# Changing a minibinder against a PepSY-like domain protein

The target is a beta-lactamase-inhibitor-like PepSY-like domain-containing protein from Eubacteriales.

Target sequence: MSIKKFLFTGITTCLIASSTIPIFASAPQVDLNNPLSISFVLDQLEDKLEKSSDKQYKIDWDFEIIYNNGKVLVVIEYDKEDAKAFKKLTKADLEKLVTAIATEITTTLGKQDIPIQGIIIEDDAAQPTHQFSYNNGKLDIK

Starting binder: QPPPPAPPGAPPRERRLARRRRWLARADLRRRIFDLLNANGSGFGTYEQFRERIKVRVRVALQ

The two are predicted to dock like this:
């Protein structure tokens, strides 16, 4: 009984597995002229970003990402219960948060030069805590 | 009175729907955000287009 017989069988099995669909090209193409396609993509992105950001900062975030006419508006909302945790965040923490959101938006929509503007606000507040803009990798938070 | 937020641990679809309904109920907040960011002057679009994008998000969330 030769081990060489089983090697040919194993090679055949590997070739069958190699016929699977290429994974790298499976990402959906976003039609920026189709509001339904954009809404589906942005809903999934909001969920992804909220899960990762809630874990990272221990704050219950709600993100709203709205696209129109080649521009994006973002609302970053935190719960009243997390106001103390939010106040402990440094400006560098806020820059990291906003940059993470902005880079995911430009990647997901397939355009690095999309201008992004937004606010950070406590739930039910009358005024935001911060305003920001992100253009071609340049972030400004006030 | 704005609608309540989604309960803790709610599924993502329920959270999105609750958030968008709260946005629709808060006309003063929507207008304030739109104006504060100078969304029309910056080329995002009109306030009516902003409202319509939020309504589309509600319709998708209900499906």
């Amino acid at each position: 009984m030769s081990i060489k017989k089983f090697l040919f069988t194993g090679i055949t099995t590997c070739l069958i597995a190699s016929s699977t669909i290429p994974i790298f090209a499976s990402a959906p193409q976003v039609d920026l002229n189709n509001p339904l396609s954009i809404s589906f993509v942005l809903d999934q992105l909001e969920d992804k970003l909220e899960k990762s950001s809630d874990k990272q900062y221990k704050i219950d975030w709600d993100f709203e990402i709205i696209y129109n006419n080649g521009k994006v508006l973002v609302v970053i909302e935190y719960d009243k219960e997390d106001a103390k945790a939010f106040k402990k965040l440094t400006k560098a923490d806020l820059e990291k948060l906003v940059t993470a959101i902005a880079t995911e938006i430009t990647t997901t929509l397939g355009k690095q030069d999309i201008p992004i503007q937004g606010i950070i606000i406590e739930d039910d507040a009358a005024q935001p805590t911060h305003q920001f803009s992100y253009n071609n990798g340049k972030l400004d938070i006030k | 009175q704005p609608p309540p937020p989604a309960p803790p641990g709610a599924p993502p679809r329920e959270r999105r729907l609750a958030r968008r309904r709260r946005w629709l109920a808060r006309a003063d907040l929507r207008r304030r955000i739109f104006d504060l960011l100078n969304a029309n002057g910056s080329g995002f679009g009109t306030y009516e287009q902003f409202r319509e994008r939020i309504k589309v998000r509600v319709r998708v969330a209900l499906q």

Every structure and binding effect described here is computed, not measured.

1. Q: The starting binder is the first parent. What happens with R15→K and R16→I in helix 1, F44→Y in a loop and I54→Y in helix 3? A: The candidate is predicted to bind far worse. In the parent, R15 pairs with target D60 and D62, R16 pairs with target D47, and F44 and I54 both rest on target I66. The model cannot place the candidate reliably, so there are no new contacts to reveal which change matters.

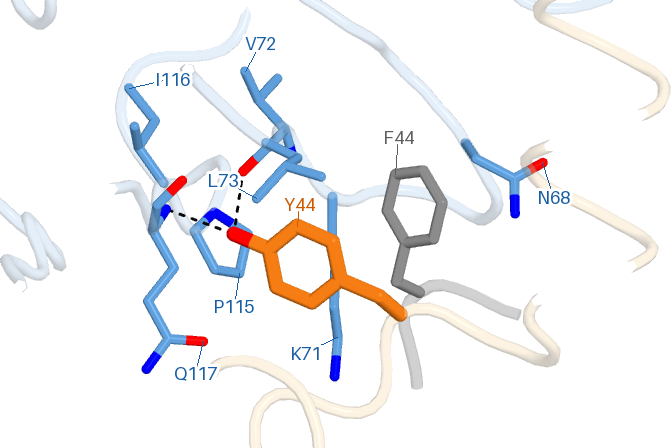
F44→Y near target N68, K71, L73 and Q117, with the old side chain gray, the new one orange and target residues blue. In every panel, a dashed line is a polar contact in that particular model; the text goes by what most predictions agree on, which may be fewer bonds.

2. Q: What about L36→A in helix 2, S42→D in a loop, and Q49→E and V56→L in helix 3? A: Predicted binding is about the same, and the parent stays. Binder A36 gains contact with target I119, and L56 reaches beyond target P35 to the target's L36 and S39. Binder E49 keeps its hydrogen bond to target N68, but D42 loses one to target Q117. Gains and losses may cancel.

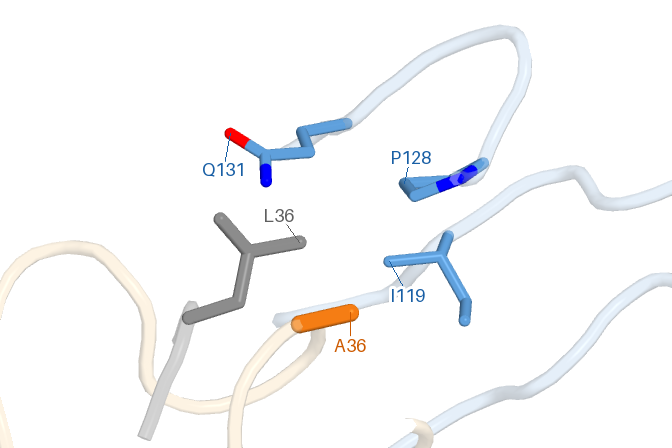
L36→A beside target I119, P128 and Q131.

3. Q: How does the binder fare with the loop changes A6→P and S42→D, plus R53→A and K55→E in helix 3? A: The modelled interface deteriorates. Binder R53 lies against target I66 and hydrogen-bonds to Y67 and N68, whereas alanine hardly reaches them. D42 again loses the bond to target Q117, and binder positions 6 and 55 make no lasting contact either way. No single change can be blamed.

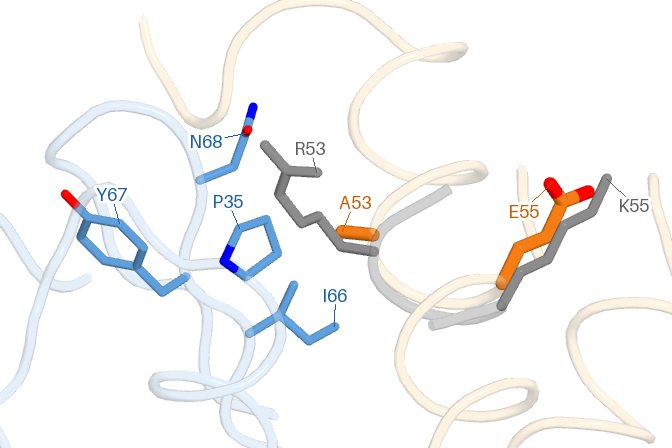
R53→A and K55→E, shown with target P35, I66, Y67 and N68.

4. Q: What do R16→I in helix 1 and V56→A in helix 3 do together? A: Binding becomes far less likely, by the model, which finds no dependable placement. The parent's R16 forms a salt bridge with target D47, and its V56 touches target P35. Both candidates carrying I16 fare badly, which suggests that this acidic patch needs the positive charge, though neither isolates the change.

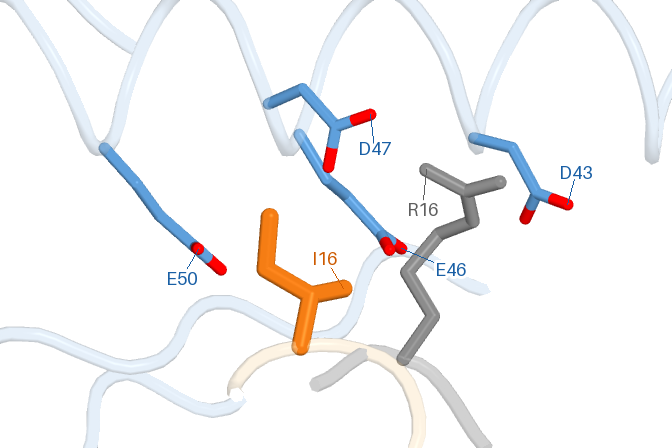
R16→I near target D43, E46, D47 and E50, with the candidate overlaid on the parent's pose.

5. Q: What follows from the loop changes R26→M, N38→D and G45→S, with V56→I in helix 3? A: This candidate is predicted to bind worse. Binder S45 gains a hydrogen bond to target N68, while its neighbor F44 loses its own bond there and its contact with target Y67. Binder I56 adds contact with target L36, and M26 and D38 contribute little. These mixed shifts do not clearly explain the decline.

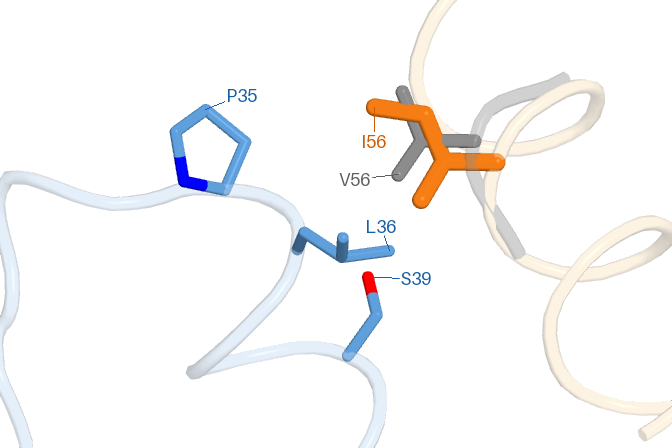
V56→I beside target P35, L36 and S39.

6. Q: What does W23→R in helix 1 do alone? A: The modelled interface deteriorates. The tryptophan rests on target V75, while arginine instead forms salt bridges with target D62 and E64. Meanwhile, binder R20 loses its bridge to E64. The new charge probably competes for acids that already have partners, at the cost of a useful hydrophobic contact.

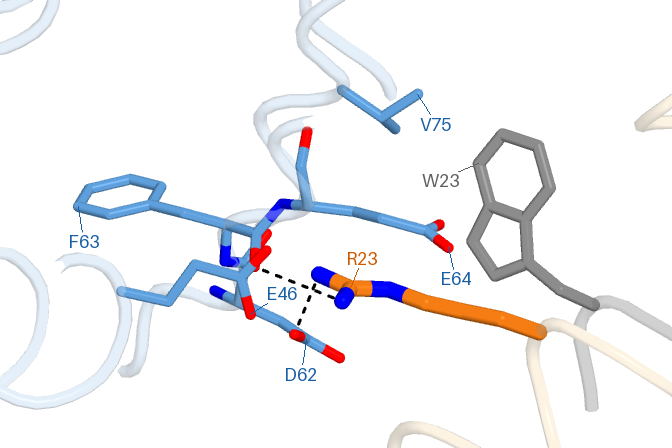
W23→R among target E46, D62, F63, E64 and V75.

7. Q: How about R26→H and S42→E in loops, L37→I in helix 2 and Y47→F in helix 3? A: The prediction hardly moves, so the parent is retained. Like leucine, binder I37 sits against target L73 and I119, apparently preserving the hydrophobic fit. E42 gives up a hydrogen bond to target Q117, and neither H26 nor F47 steadily touches the target.

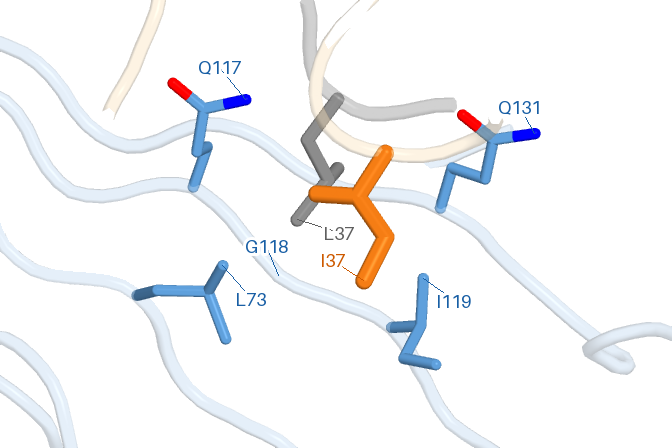
L37→I beside target L73, Q117, G118 and I119.

8. Q: What comes of R26→K in a loop and L36→Q in helix 2? A: The candidate is about as likely to bind, by the model, and is not adopted. Binder K26 forms salt bridges with target D123 and D124, where arginine only grazes D124. However, Q36 loses the leucine's packing against target P128 and Q131, which may offset that gain.

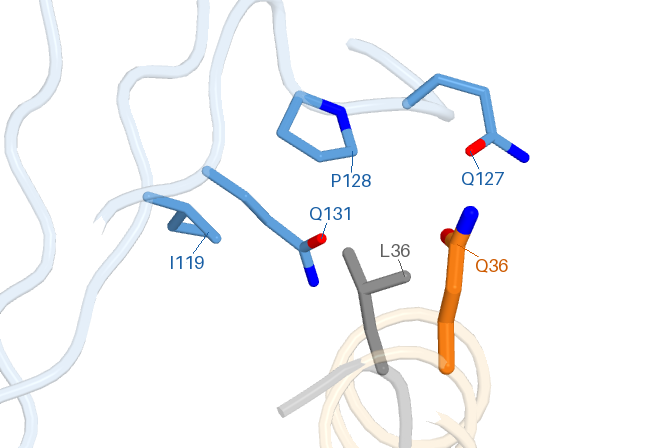
L36→Q near target I119, Q127, P128 and Q131.

9. Q: What does L36→A in helix 2 do by itself? A: The modelled interface improves, and this becomes the parent. Alanine keeps the contact with target P128, adds I119, and trades packing on Q131 for a hydrogen bond from its own backbone. Binder R32 also settles against target A126. A smaller side chain may let the helix sit closer, a benefit seemingly masked by the other changes in candidate 2.

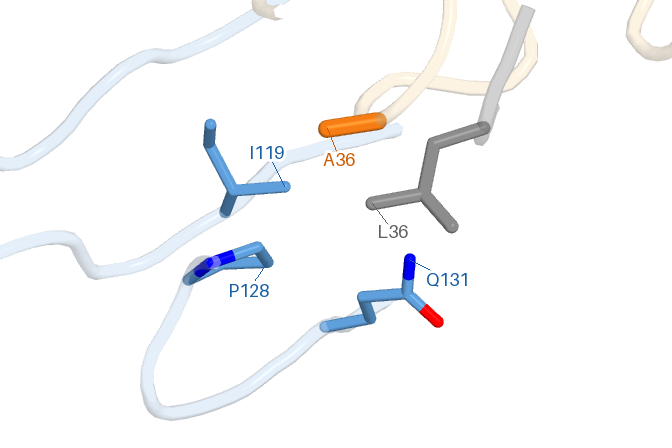
L36→A with target I119, P128 and Q131.

10. Q: What happens with A39→F in the loop after helix 2 and V56→L in helix 3? A: The candidate is predicted to bind better, and both changes carry forward. Binder A39 touches target L73, whereas F39 lies against target Q117 and Q131 and makes a backbone hydrogen bond to Q117. Binder L56 adds target S39 to its contacts with P35 and L36. The larger side chains plausibly cover more surface, though their contributions are not separated here.

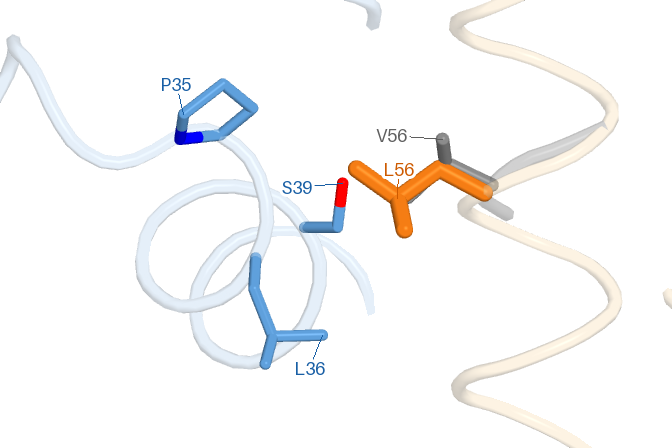
V56→L beside target P35, L36 and S39.

11. Q: How does the new parent respond to Q49→Y in helix 3? A: The modelled interface deteriorates sharply. Glutamine hydrogen-bonds to target N68, while tyrosine only leans against it. The binder also shifts position, and its R16 loses contacts with target D43 and E46. The bulky ring may be hard to accommodate without disturbing helix 1.

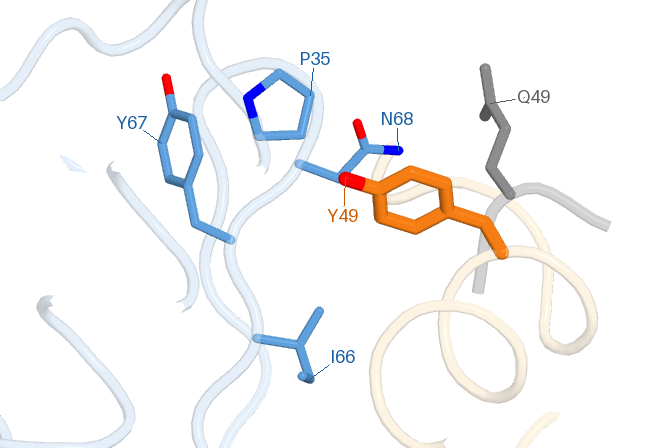
Q49→Y near target P35, I66, Y67 and N68.

12. Q: What is the effect of F39→E in the loop after helix 2? A: By the model, the candidate is far less likely to bind. Glutamate only brushes target Q117 and Q131, losing the ring's packing and the backbone hydrogen bond. Binder A36 also loses contact with target P128. Although the two glutamines are polar, they seem to suit a broad aromatic face better than a negative charge.

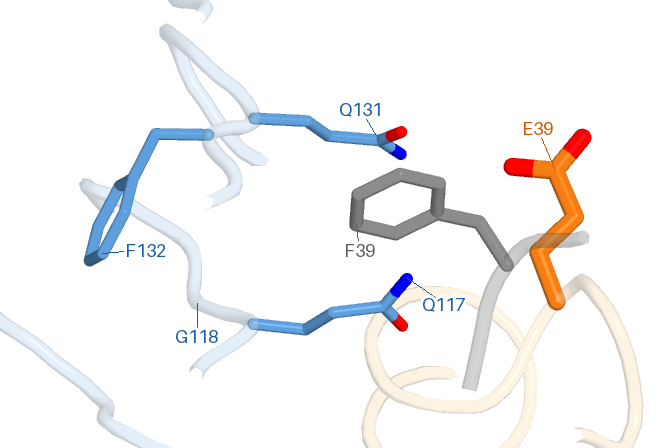
F39→E beside target Q117, G118, Q131 and F132.

13. Q: What about R32→Y and L37→D, both in helix 2? A: Predicted binding is worse. Binder L37 nestles among target L73, V75, G118 and I119, but aspartate leaves that patch and merely skims Q131. Binder position 32 has little contact before or after. The cost of burying a charge among hydrophobic residues is the likelier cause.

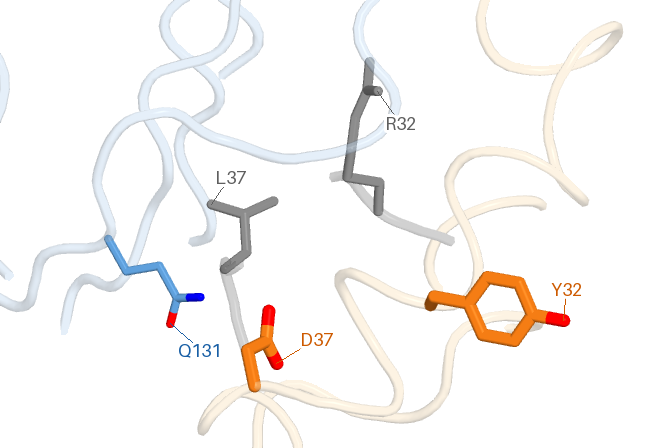
L37→D and R32→Y with target Q131, the parent overlaid on the candidate's pose.

14. Q: What results from R15→K in helix 1, N38→D and G45→L in the loop, and R53→L in helix 3? A: The modelled interface improves, and all four changes enter the parent. Binder K15 bridges to target D60 and D79, where arginine pairs with D62. Binder L45 rests on target N68 and L73, adding packing that glycine cannot supply. Position 38 stays peripheral, and L53 gives up the arginine's hydrogen bonds to target Y67 and N68. The gains presumably outweigh that loss, but the credit belongs to the set.

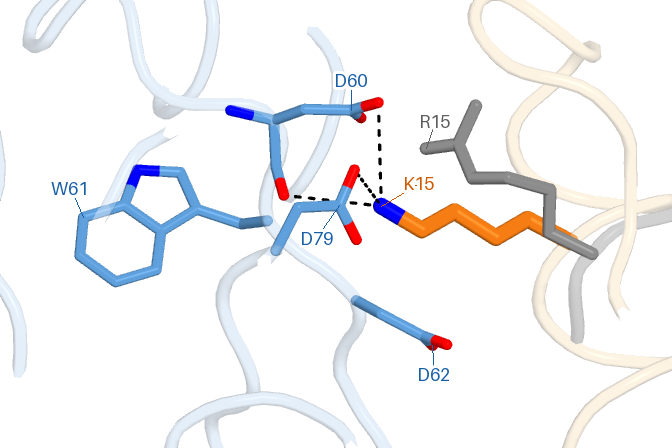
R15→K among target D60, W61, D62 and D79.

15. Q: What do P12→A and R20→A do in helix 1? A: The candidate is predicted to bind far worse. Binder A12 still touches target E50, as proline does. Binder A20, however, loses the arginine's salt bridges to target D43, E46 and E64. Removing this link between the target's helix and strand is the likeliest explanation.

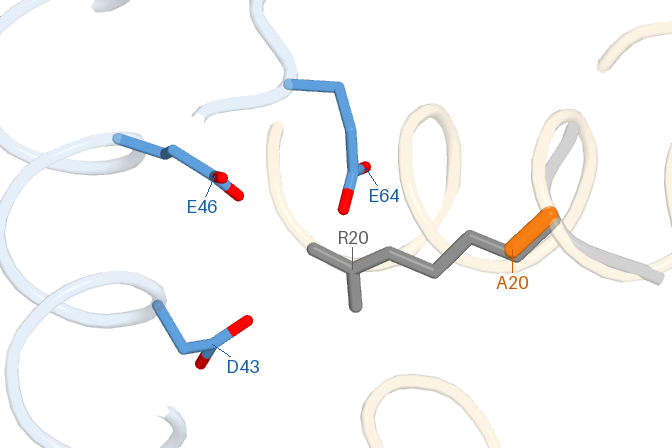
R20→A with target D43, E46 and E64.

16. Q: How do L56→V and R59→H in helix 3 fare? A: The modelled interface holds about level, and the parent stays. Valine loosens the leucine's contact with target P35 and L36. Binder H59 just grazes target L36, where arginine has no steady contact. This tolerance hints that F39 matters more than L56 in candidate 10.

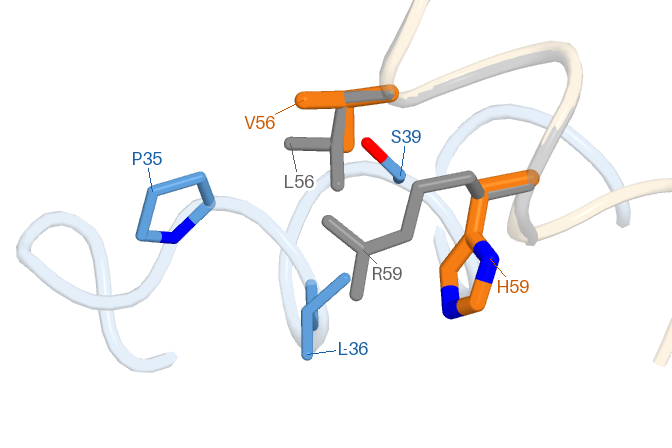
L56→V and R59→H near target P35, L36 and S39.

17. Q: What happens with L37→F in helix 2 and F39→K in the following loop? A: Binding is far less likely, by the model. Binder F37 keeps contact with target L73 but loses V75, I119 and the backbone hydrogen bond to Q117. Binder K39 loses the packing against target Q117 and Q131. A ring may fit poorly at 37, and lysine may be a poor substitute for one at 39.

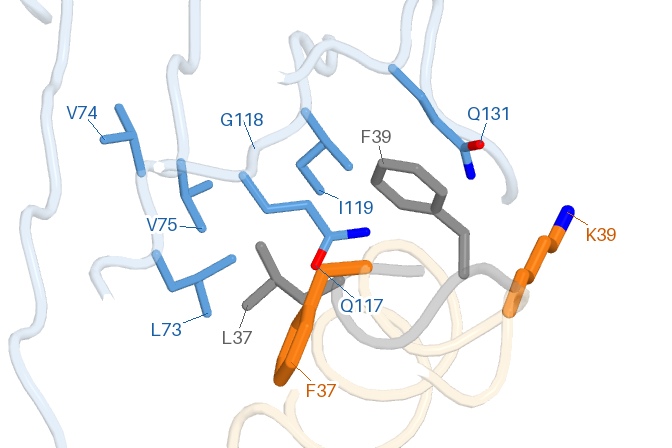
L37→F and F39→K with target L73, V75, Q117, I119 and Q131.

The best design overall is candidate 14, which is predicted to bind far better than the starting binder and has a confidently modelled interface. It carries R15→K, L36→A, N38→D, A39→F, G45→L, R53→L and V56→L.

Final binder: QPPPPAPPGAPPREKRLARRRRWLARADLRRRIFDALDFNGSGFLTYEQFRELIKLRVRVALQ

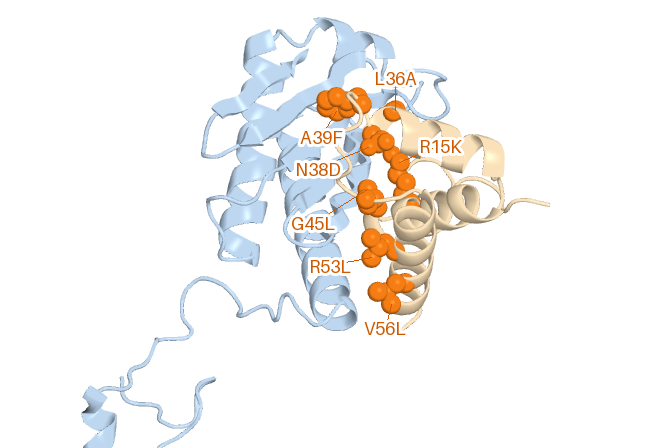
The whole final complex, with the target pale blue, the binder pale orange and side chains that differ from the start as orange spheres.

Against this target, the predictions favor positive charges facing its acidic residues. Binder K15, R16, R19, R20 and R57 fill that role, pairing with a surface that includes target D43, E46, D47, D60, D62 and E64. They also favor hydrophobic cover for the target's strands: tryptophan at binder position 23, leucine or isoleucine at 37, and phenylalanine at 39, with a small alanine at 36. Binder F44 and L45 extend that cover, though neither is tested alone, and Q49 supplies a hydrogen bond to target N68. Binder position 56 accepts valine or leucine.

The predictions argue against arginine at binder position 23, glutamate at 39 and tyrosine at 49. On the less direct evidence of combined changes, they also discourage removing the positive charge at 16 or 20, placing aspartate or phenylalanine at 37, and putting lysine at 39.